Interviewer: The target is an acyl carrier protein from Alphaproteobacteria: MSSAVDNDLAEIVGLILGREIAPGADLVREDTPGWDSLKNLEIIFAVESAFAVSFTPDEMAAIRSLADIRAKLSPPDAS

The starting binder is a nanobody, numbered sequentially rather than by an antibody scheme: QVQLQESGGGLVQAGGSLRLSCAVSGSTPRPYRMGWYRQAPGKQREFVASIYVLGSIEYRDSVKGRFTISRDNAKNTVYLQMNSLKPEDTAVYYCNAKVIFLGFGPRIEEYWGQGTQVTVSS

What is the site like?

Designer: One helical stretch of the target runs from Ala4 to Ile16, with acidic Asp8 and Glu11 beside hydrophobic Ile12, Leu15 and Ile16. A loop follows, and another helical stretch presents Glu42, Phe45, Ala46, Ser49 and Ala50. All structures and outcomes here are computed, and none is measured.

Interviewer: Mutations are always in the nanobody, and each variant is compared with the template, the best design so far. The start has no reliable pose, so its contacts are unknown. Does Tyr52→His + Ile57→Ala, in CDR2, damage the interface?

Designer: Yes, predicted binding suffers. The pose stays uncertain, so contacts cannot say why.

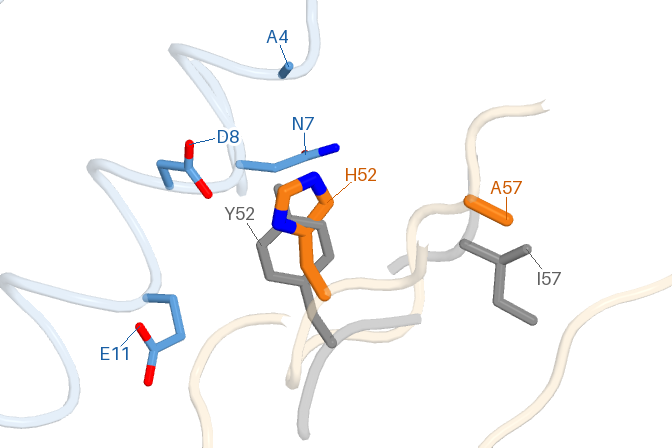
Tyr52→His + Ile57→Ala near target Asn7, Asp8 and Glu11, with old side chains gray, new ones orange and target residues blue. Dashes in these pictures mark polar contacts in a single prediction; the discussion ignores those that don't recur across predictions.

Interviewer: Is Pro106→Val + Arg107→Tyr, in CDR3, likely to hurt?

Designer: No, the predicted interaction stays about the same, still without a dependable pose. The template is unchanged.

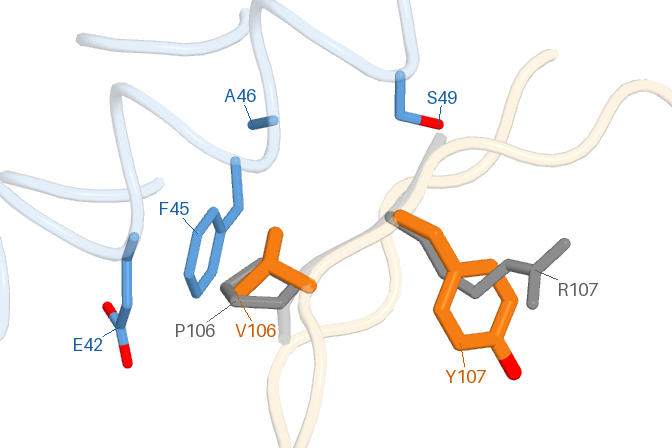
Pro106→Val + Arg107→Tyr near target Glu42, Phe45, Ala46 and Ser49.

Interviewer: Is Tyr52→Lys alone bad news?

Designer: Yes, the prediction is worse, and no pose settles. A positive charge here is apparently not enough, even against an acidic target.

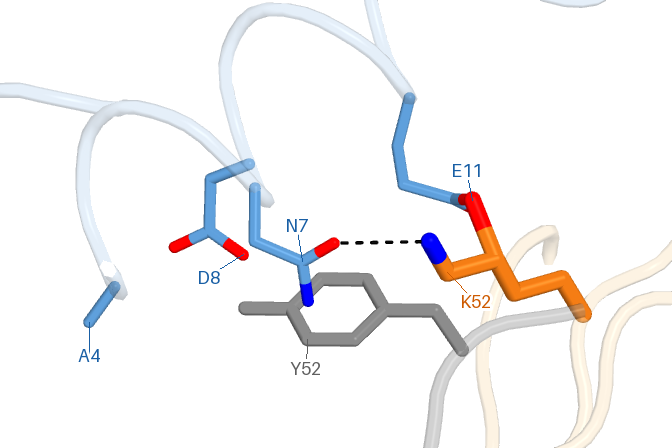
Tyr52→Lys near target Asn7, Asp8 and Glu11.

Interviewer: Is Val53→Asn + Lys98→Asn + Ile108→Val, spanning CDR2 and CDR3, better, worse or the same?

Designer: Better in the prediction, and it becomes the template. A defined pose appears. Asn53 makes a backbone hydrogen bond to target Glu11, while Val108 makes one to target Ser49 and rests against Ala50. Asn98 has no lasting contact. Both helical stretches are now held, though no single mutation can take the credit.

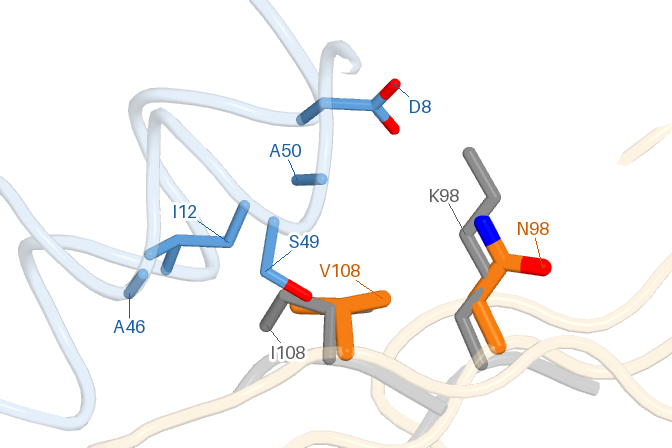
Ile108→Val and Lys98→Asn with target Asp8, Ile12, Ser49 and Ala50.

Interviewer: In this pose, Tyr52 lies against target Asn7, Asp8 and Glu11 and hydrogen-bonds to Asp8. Asn53 has its backbone bond to Glu11. Does Tyr52→Arg + Asn53→Ala do damage?

Designer: Yes, predicted binding suffers greatly, and the pose is no longer reliable. Alanine can still form backbone bonds, so losing the ring may matter, but the two effects are not separated.

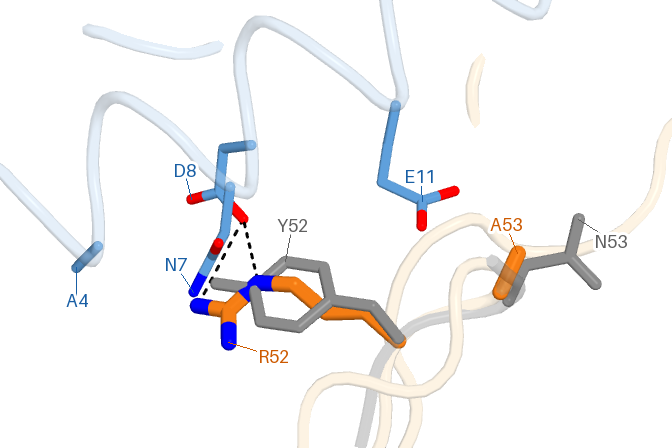
Tyr52→Arg + Asn53→Ala near target Asn7, Asp8 and Glu11.

Interviewer: Besides those Tyr52 contacts, Glu58 hydrogen-bonds to target Asn7 and Leu102 grazes target Ile16. Would Tyr52→Gly + Glu58→Tyr + Leu102→Val hurt?

Designer: Yes, it likely hurts badly, and the placement becomes uncertain. Glycine offers neither the ring nor the hydroxyl, though the other mutations may contribute.

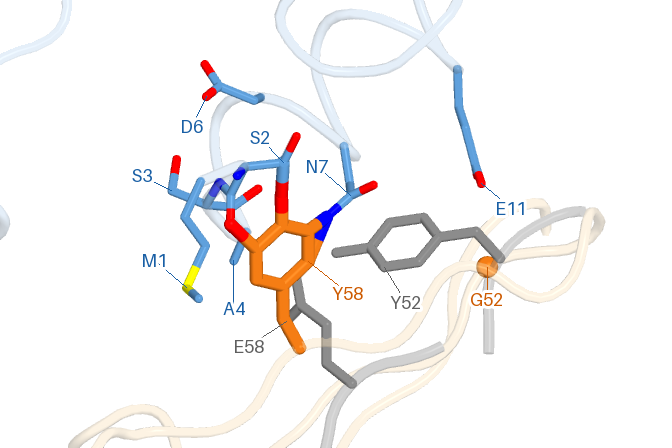
Glu58→Tyr and Tyr52→Gly near target Ala4, Asn7 and Glu11.

Interviewer: Ile100, in CDR3, sits against target Ile16. Is Tyr52→Asp + Ile100→Leu bad news?

Designer: Yes, very bad news in the model, with no trustworthy pose. Aspartate would put a negative charge beside target Asp8 and Glu11, so repulsion is plausible. The leucine's own effect is unknown.

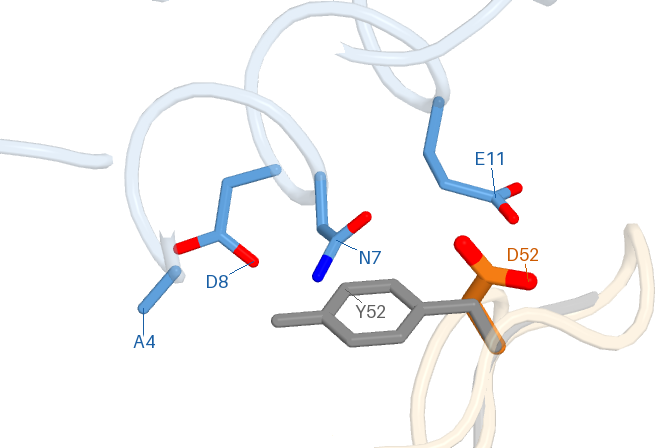
Tyr52→Asp laid onto the earlier design's pose, near target Asp8 and Glu11.

Interviewer: Gly105, in CDR3, only brushes target Phe45. How does Gly105→Leu compare?

Designer: It is predicted to bind better and becomes the template. Leu105 packs against Phe45, probably covering an aromatic surface that glycine, with no side chain, leaves exposed.

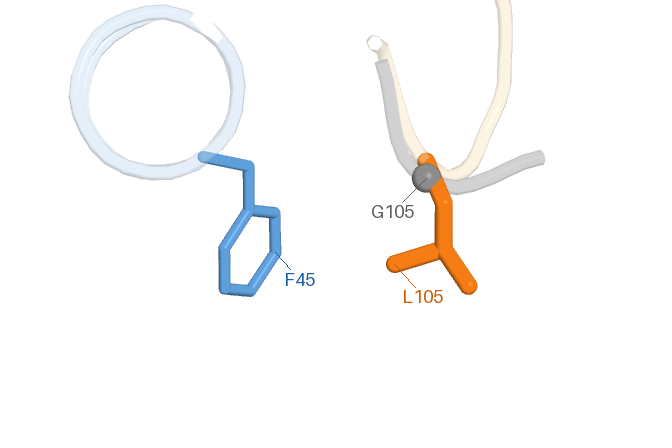
Gly105→Leu beside target Phe45.

Interviewer: Tyr52 still touches target Asn7, Asp8 and Glu11. Does Tyr52→Arg alone damage the interface?

Designer: Yes, binding likely suffers. Arg52 keeps contact with Asn7 and Glu11 and forms a salt bridge with Asp8, and binder Leu54 gains contact with target Ala10. Even so, tyrosine wins, perhaps because its rigid ring and hydroxyl fit this surface better than a flexible charged chain.

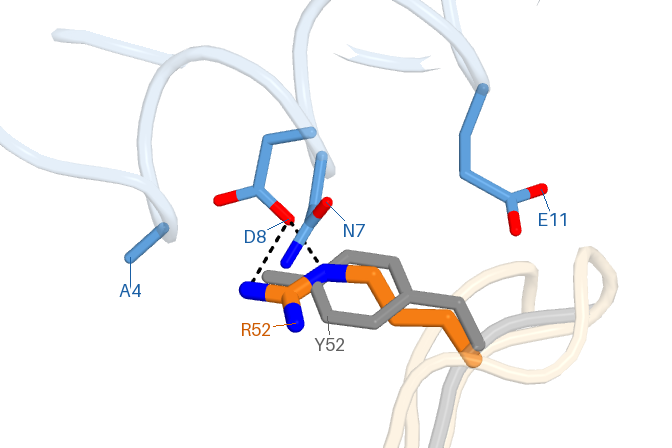
Tyr52→Arg with target Asn7, Asp8 and Glu11.

Interviewer: Leu102 makes only light contact with target Leu15 and Ile16. Is Leu102→Ser likely to hurt?

Designer: Yes, it is expected to. Ser102 has no steady contact, although binder Ile100 picks up target Leu15. Serine may be too short to cover this edge of the patch.

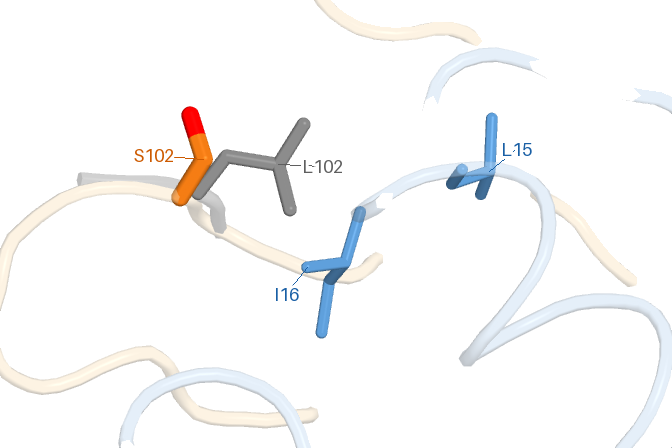
Leu102→Ser near target Leu15 and Ile16.

Interviewer: Ser56, in CDR2, hydrogen-bonds to target Asn7, while Asn98 has no regular partner. Is Ser56→Pro + Asn98→Lys bad news?

Designer: No, the prediction is good news, and this becomes the template. Pro56 packs against Asn7, and the restored Lys98 forms a salt bridge with target Asp8. Binder Val108 gains target Ile12, while Glu58 loses its bond to Asn7. Charge pairing, a stiffer loop or both may outweigh the lost hydrogen bonds.

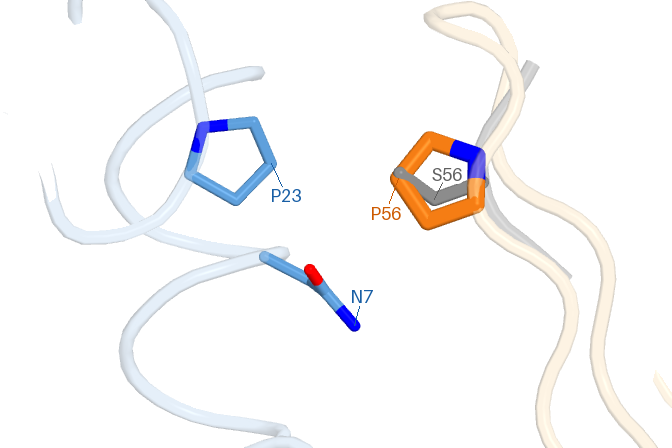
Ser56→Pro with target Asn7 and Pro23.

Interviewer: Val99 makes no consistent contact, and Ile100 touches target Leu15 and Ile16. Is Val99→Ile + Ile100→Leu better, worse or the same?

Designer: Better by prediction, so it is the new template. Leu100 reaches target Ile12 as well as Leu15 and Ile16, though binder Pro106 loses target Ala46. Leucine's branching may suit this hydrophobic patch, but Ile99, still without a partner, could help indirectly. It also suggests that aspartate was the main problem in the earlier leucine variant.

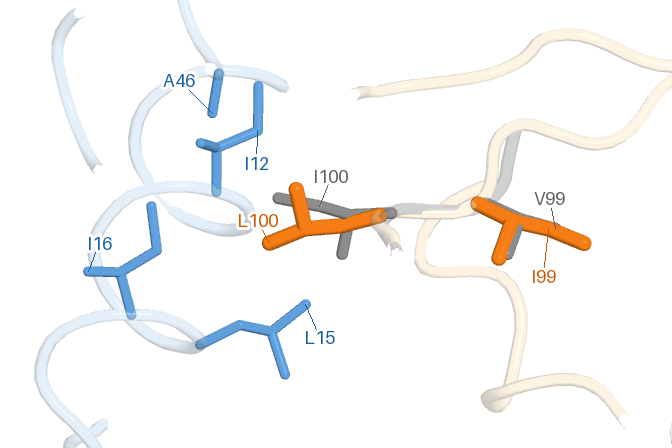
Val99→Ile + Ile100→Leu with target Ile12, Leu15, Ile16 and Ala46.

Interviewer: Tyr32, in CDR1, lies across target Asp8, Glu11 and Ile12. Pro106 rests on target Glu42 and Phe45. Does Tyr32→Lys + Pro106→Ala damage binding?

Designer: Yes, predicted binding suffers severely, and the pose cannot be trusted. Both mutations remove rings that pack against the target, and either could be responsible.

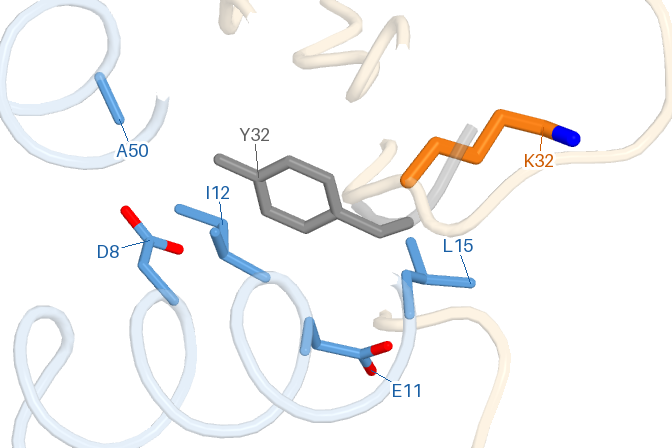
Tyr32→Lys laid onto the earlier design's pose, near target Asp8, Glu11 and Ile12.

Interviewer: Thr28, in CDR1, has no stable contact. Val108 touches target Ile12 and Ala50 and keeps its backbone bond to Ser49. Would Thr28→Ile + Val108→Ile hurt?

Designer: Yes, it likely hurts. Ile108 keeps those contacts and adds target Ala46, as does binder Pro106, while Ile28 stays out of contact. The contacts don't explain the decline.

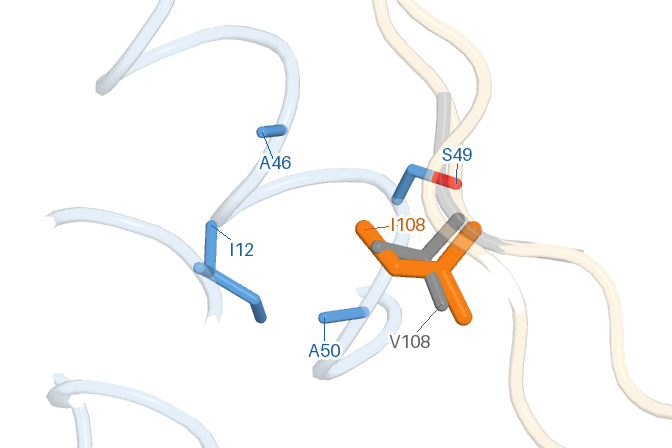
Val108→Ile with target Ile12, Ala46, Ser49 and Ala50.

Interviewer: Leu100 packs against target Ile12, Leu15 and Ile16. Is Leu100→Met bad news?

Designer: Yes, the modelled binding is worse. Met100 keeps those partners and also reaches target Ala46. Its flexibility may cost more than the extra reach earns.

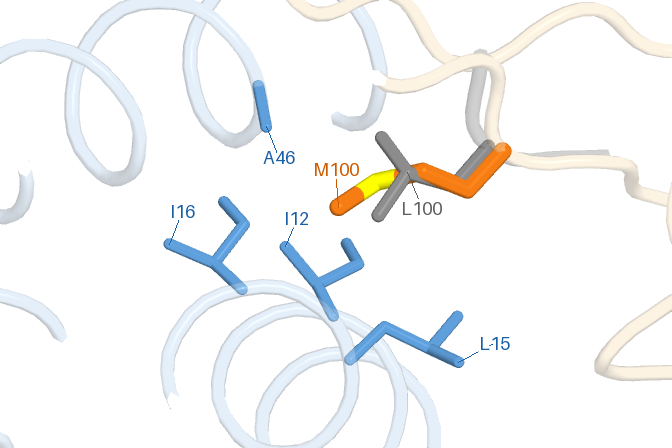
Leu100→Met with target Ile12, Leu15, Ile16 and Ala46.

Interviewer: Back to Val108, against target Ile12, Ser49 and Ala50. How does Val108→Asn compare?

Designer: It is predicted to be worse. Asn108 keeps the backbone bond and touches Ser49 and Ala50 but loses Ile12, while binder Tyr32 gains target Leu15. A polar amide probably suits this hydrophobic spot less well than valine.

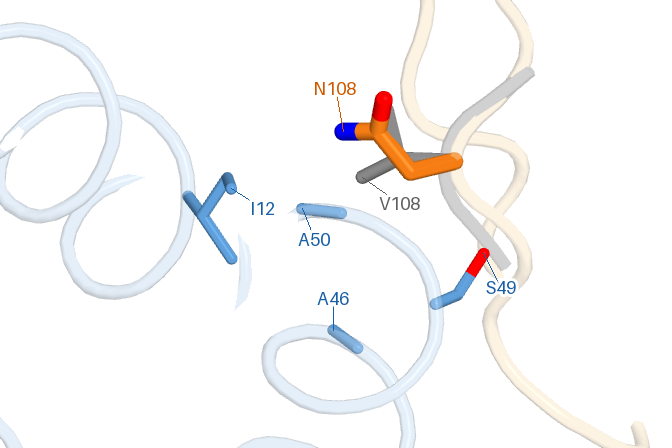
Val108→Asn with target Ile12, Ser49 and Ala50.

Interviewer: Arg33 in CDR1 skims target Asp8, Gly103 in CDR3 skims target Glu42, and Pro106 packs against Glu42 and Phe45. Does Arg33→Asn + Gly103→Ser + Pro106→His damage the interface?

Designer: Yes, predicted binding falls sharply. Asn33 and Ser103 make no steady contacts. His106 touches target Ile16 and Glu42 and hydrogen-bonds to the latter, but loses Phe45. Binder Glu58 regains its bond to target Asn7. The new bonds may not repay the lost packing, the lost positive charge or a change in loop shape.

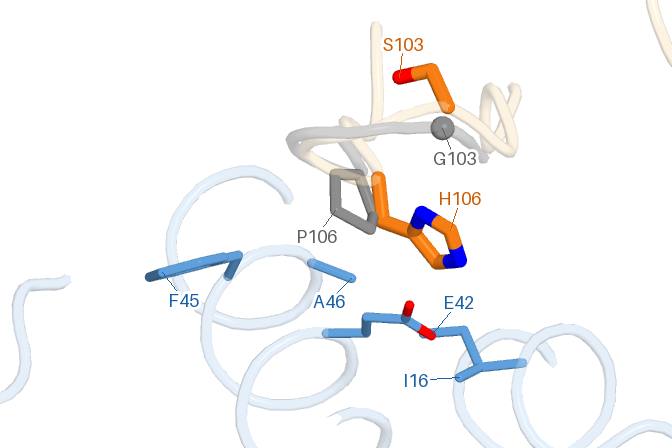
Pro106→His and Gly103→Ser with target Ile16, Glu42 and Phe45.

Interviewer: Leu102 now leans on target Ile16, and Leu105 on target Phe45. Is Leu102→Glu + Leu105→His likely to hurt?

Designer: No, the predicted interaction is about the same, and the template stays. Glu102 grazes target Leu15 and Ile16, His105 still packs against Phe45, and binder Pro106 regains target Ala46. Side-chain size may matter more than hydrophobicity at these positions, unless the mutations offset each other.

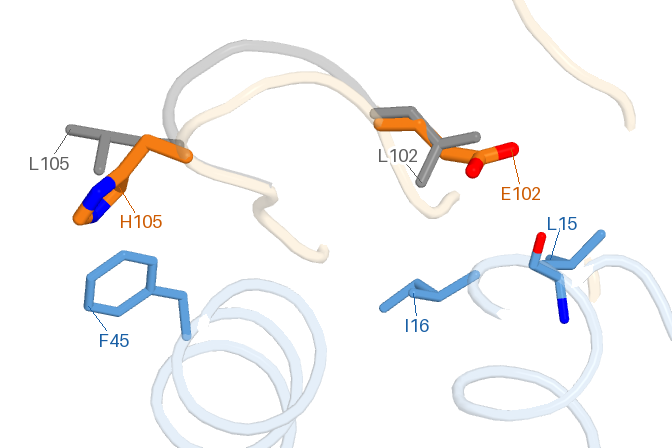
Leu102→Glu + Leu105→His with target Leu15, Ile16 and Phe45.

Interviewer: Tyr32 covers target Asp8, Glu11 and Ile12, Leu100 covers Ile12, Leu15 and Ile16, and Leu102 meets Ile16. Is Tyr32→Leu + Leu100→Tyr + Leu102→Val bad news?

Designer: Yes, very bad news for predicted binding, with no reliable pose left. Tyrosine may crowd position 100 while leucine underfills position 32, but the mutations cannot be judged individually.

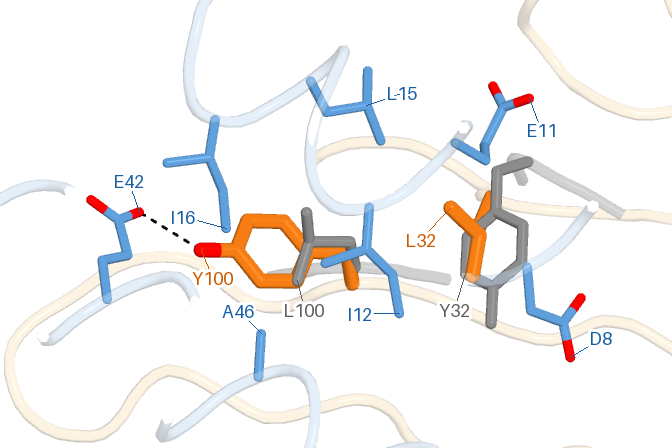
Tyr32→Leu and Leu100→Tyr near target Glu11, Ile12, Leu15 and Ile16.

Interviewer: Which design comes out best overall?

Designer: The template carrying Val53→Asn + Ser56→Pro + Val99→Ile + Ile100→Leu + Gly105→Leu + Ile108→Val, with Lys98 back as it began. It is predicted to bind far better than the start, and its modelled interface is confident.

Its sequence is: QVQLQESGGGLVQAGGSLRLSCAVSGSTPRPYRMGWYRQAPGKQREFVASIYNLGPIEYRDSVKGRFTISRDNAKNTVYLQMNSLKPEDTAVYYCNAKILFLGFLPRVEEYWGQGTQVTVSS

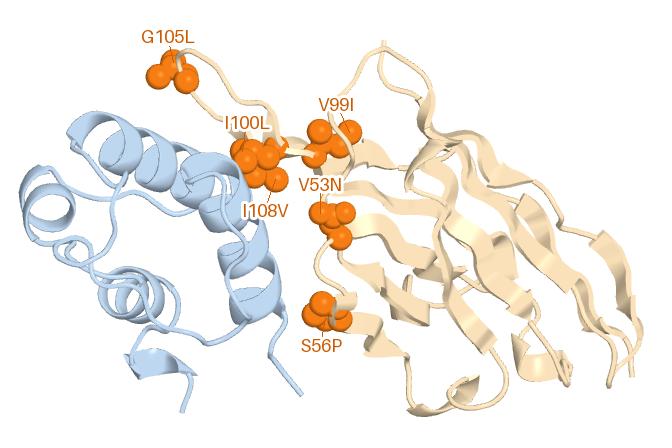
The final complex, with the target pale blue, the binder pale orange and side chains that differ from the start as orange spheres.

Interviewer: What does this target want from a binder?

Designer: On the target's polar patch around Asn7, Asp8 and Glu11, the predictions favor binder Tyr52, with Lys98 pairing with Asp8 and Pro56 against Asn7. Binder Asn53 and Leu54 hold Glu11 through backbone hydrogen bonds, and Tyr32 spans the boundary with hydrophobic Ile12.

On the target's hydrophobic surface, they favor binder Leu100 against Ile12, Leu15 and Ile16, and a compact Val108 between Ile12 and Ala50, backbone-bonded to Ser49. Target Phe45 is covered by Pro106 and a sizeable side chain at 105, such as leucine or possibly histidine.

They disfavor replacing Tyr52, even with a positive charge, as well as methionine at 100, serine at 102 and asparagine at 108. Replacing Tyr32 or Pro106 in the settled pose also looks risky, though the evidence comes only from combined mutations. An extra contact or salt bridge does not by itself improve predicted binding.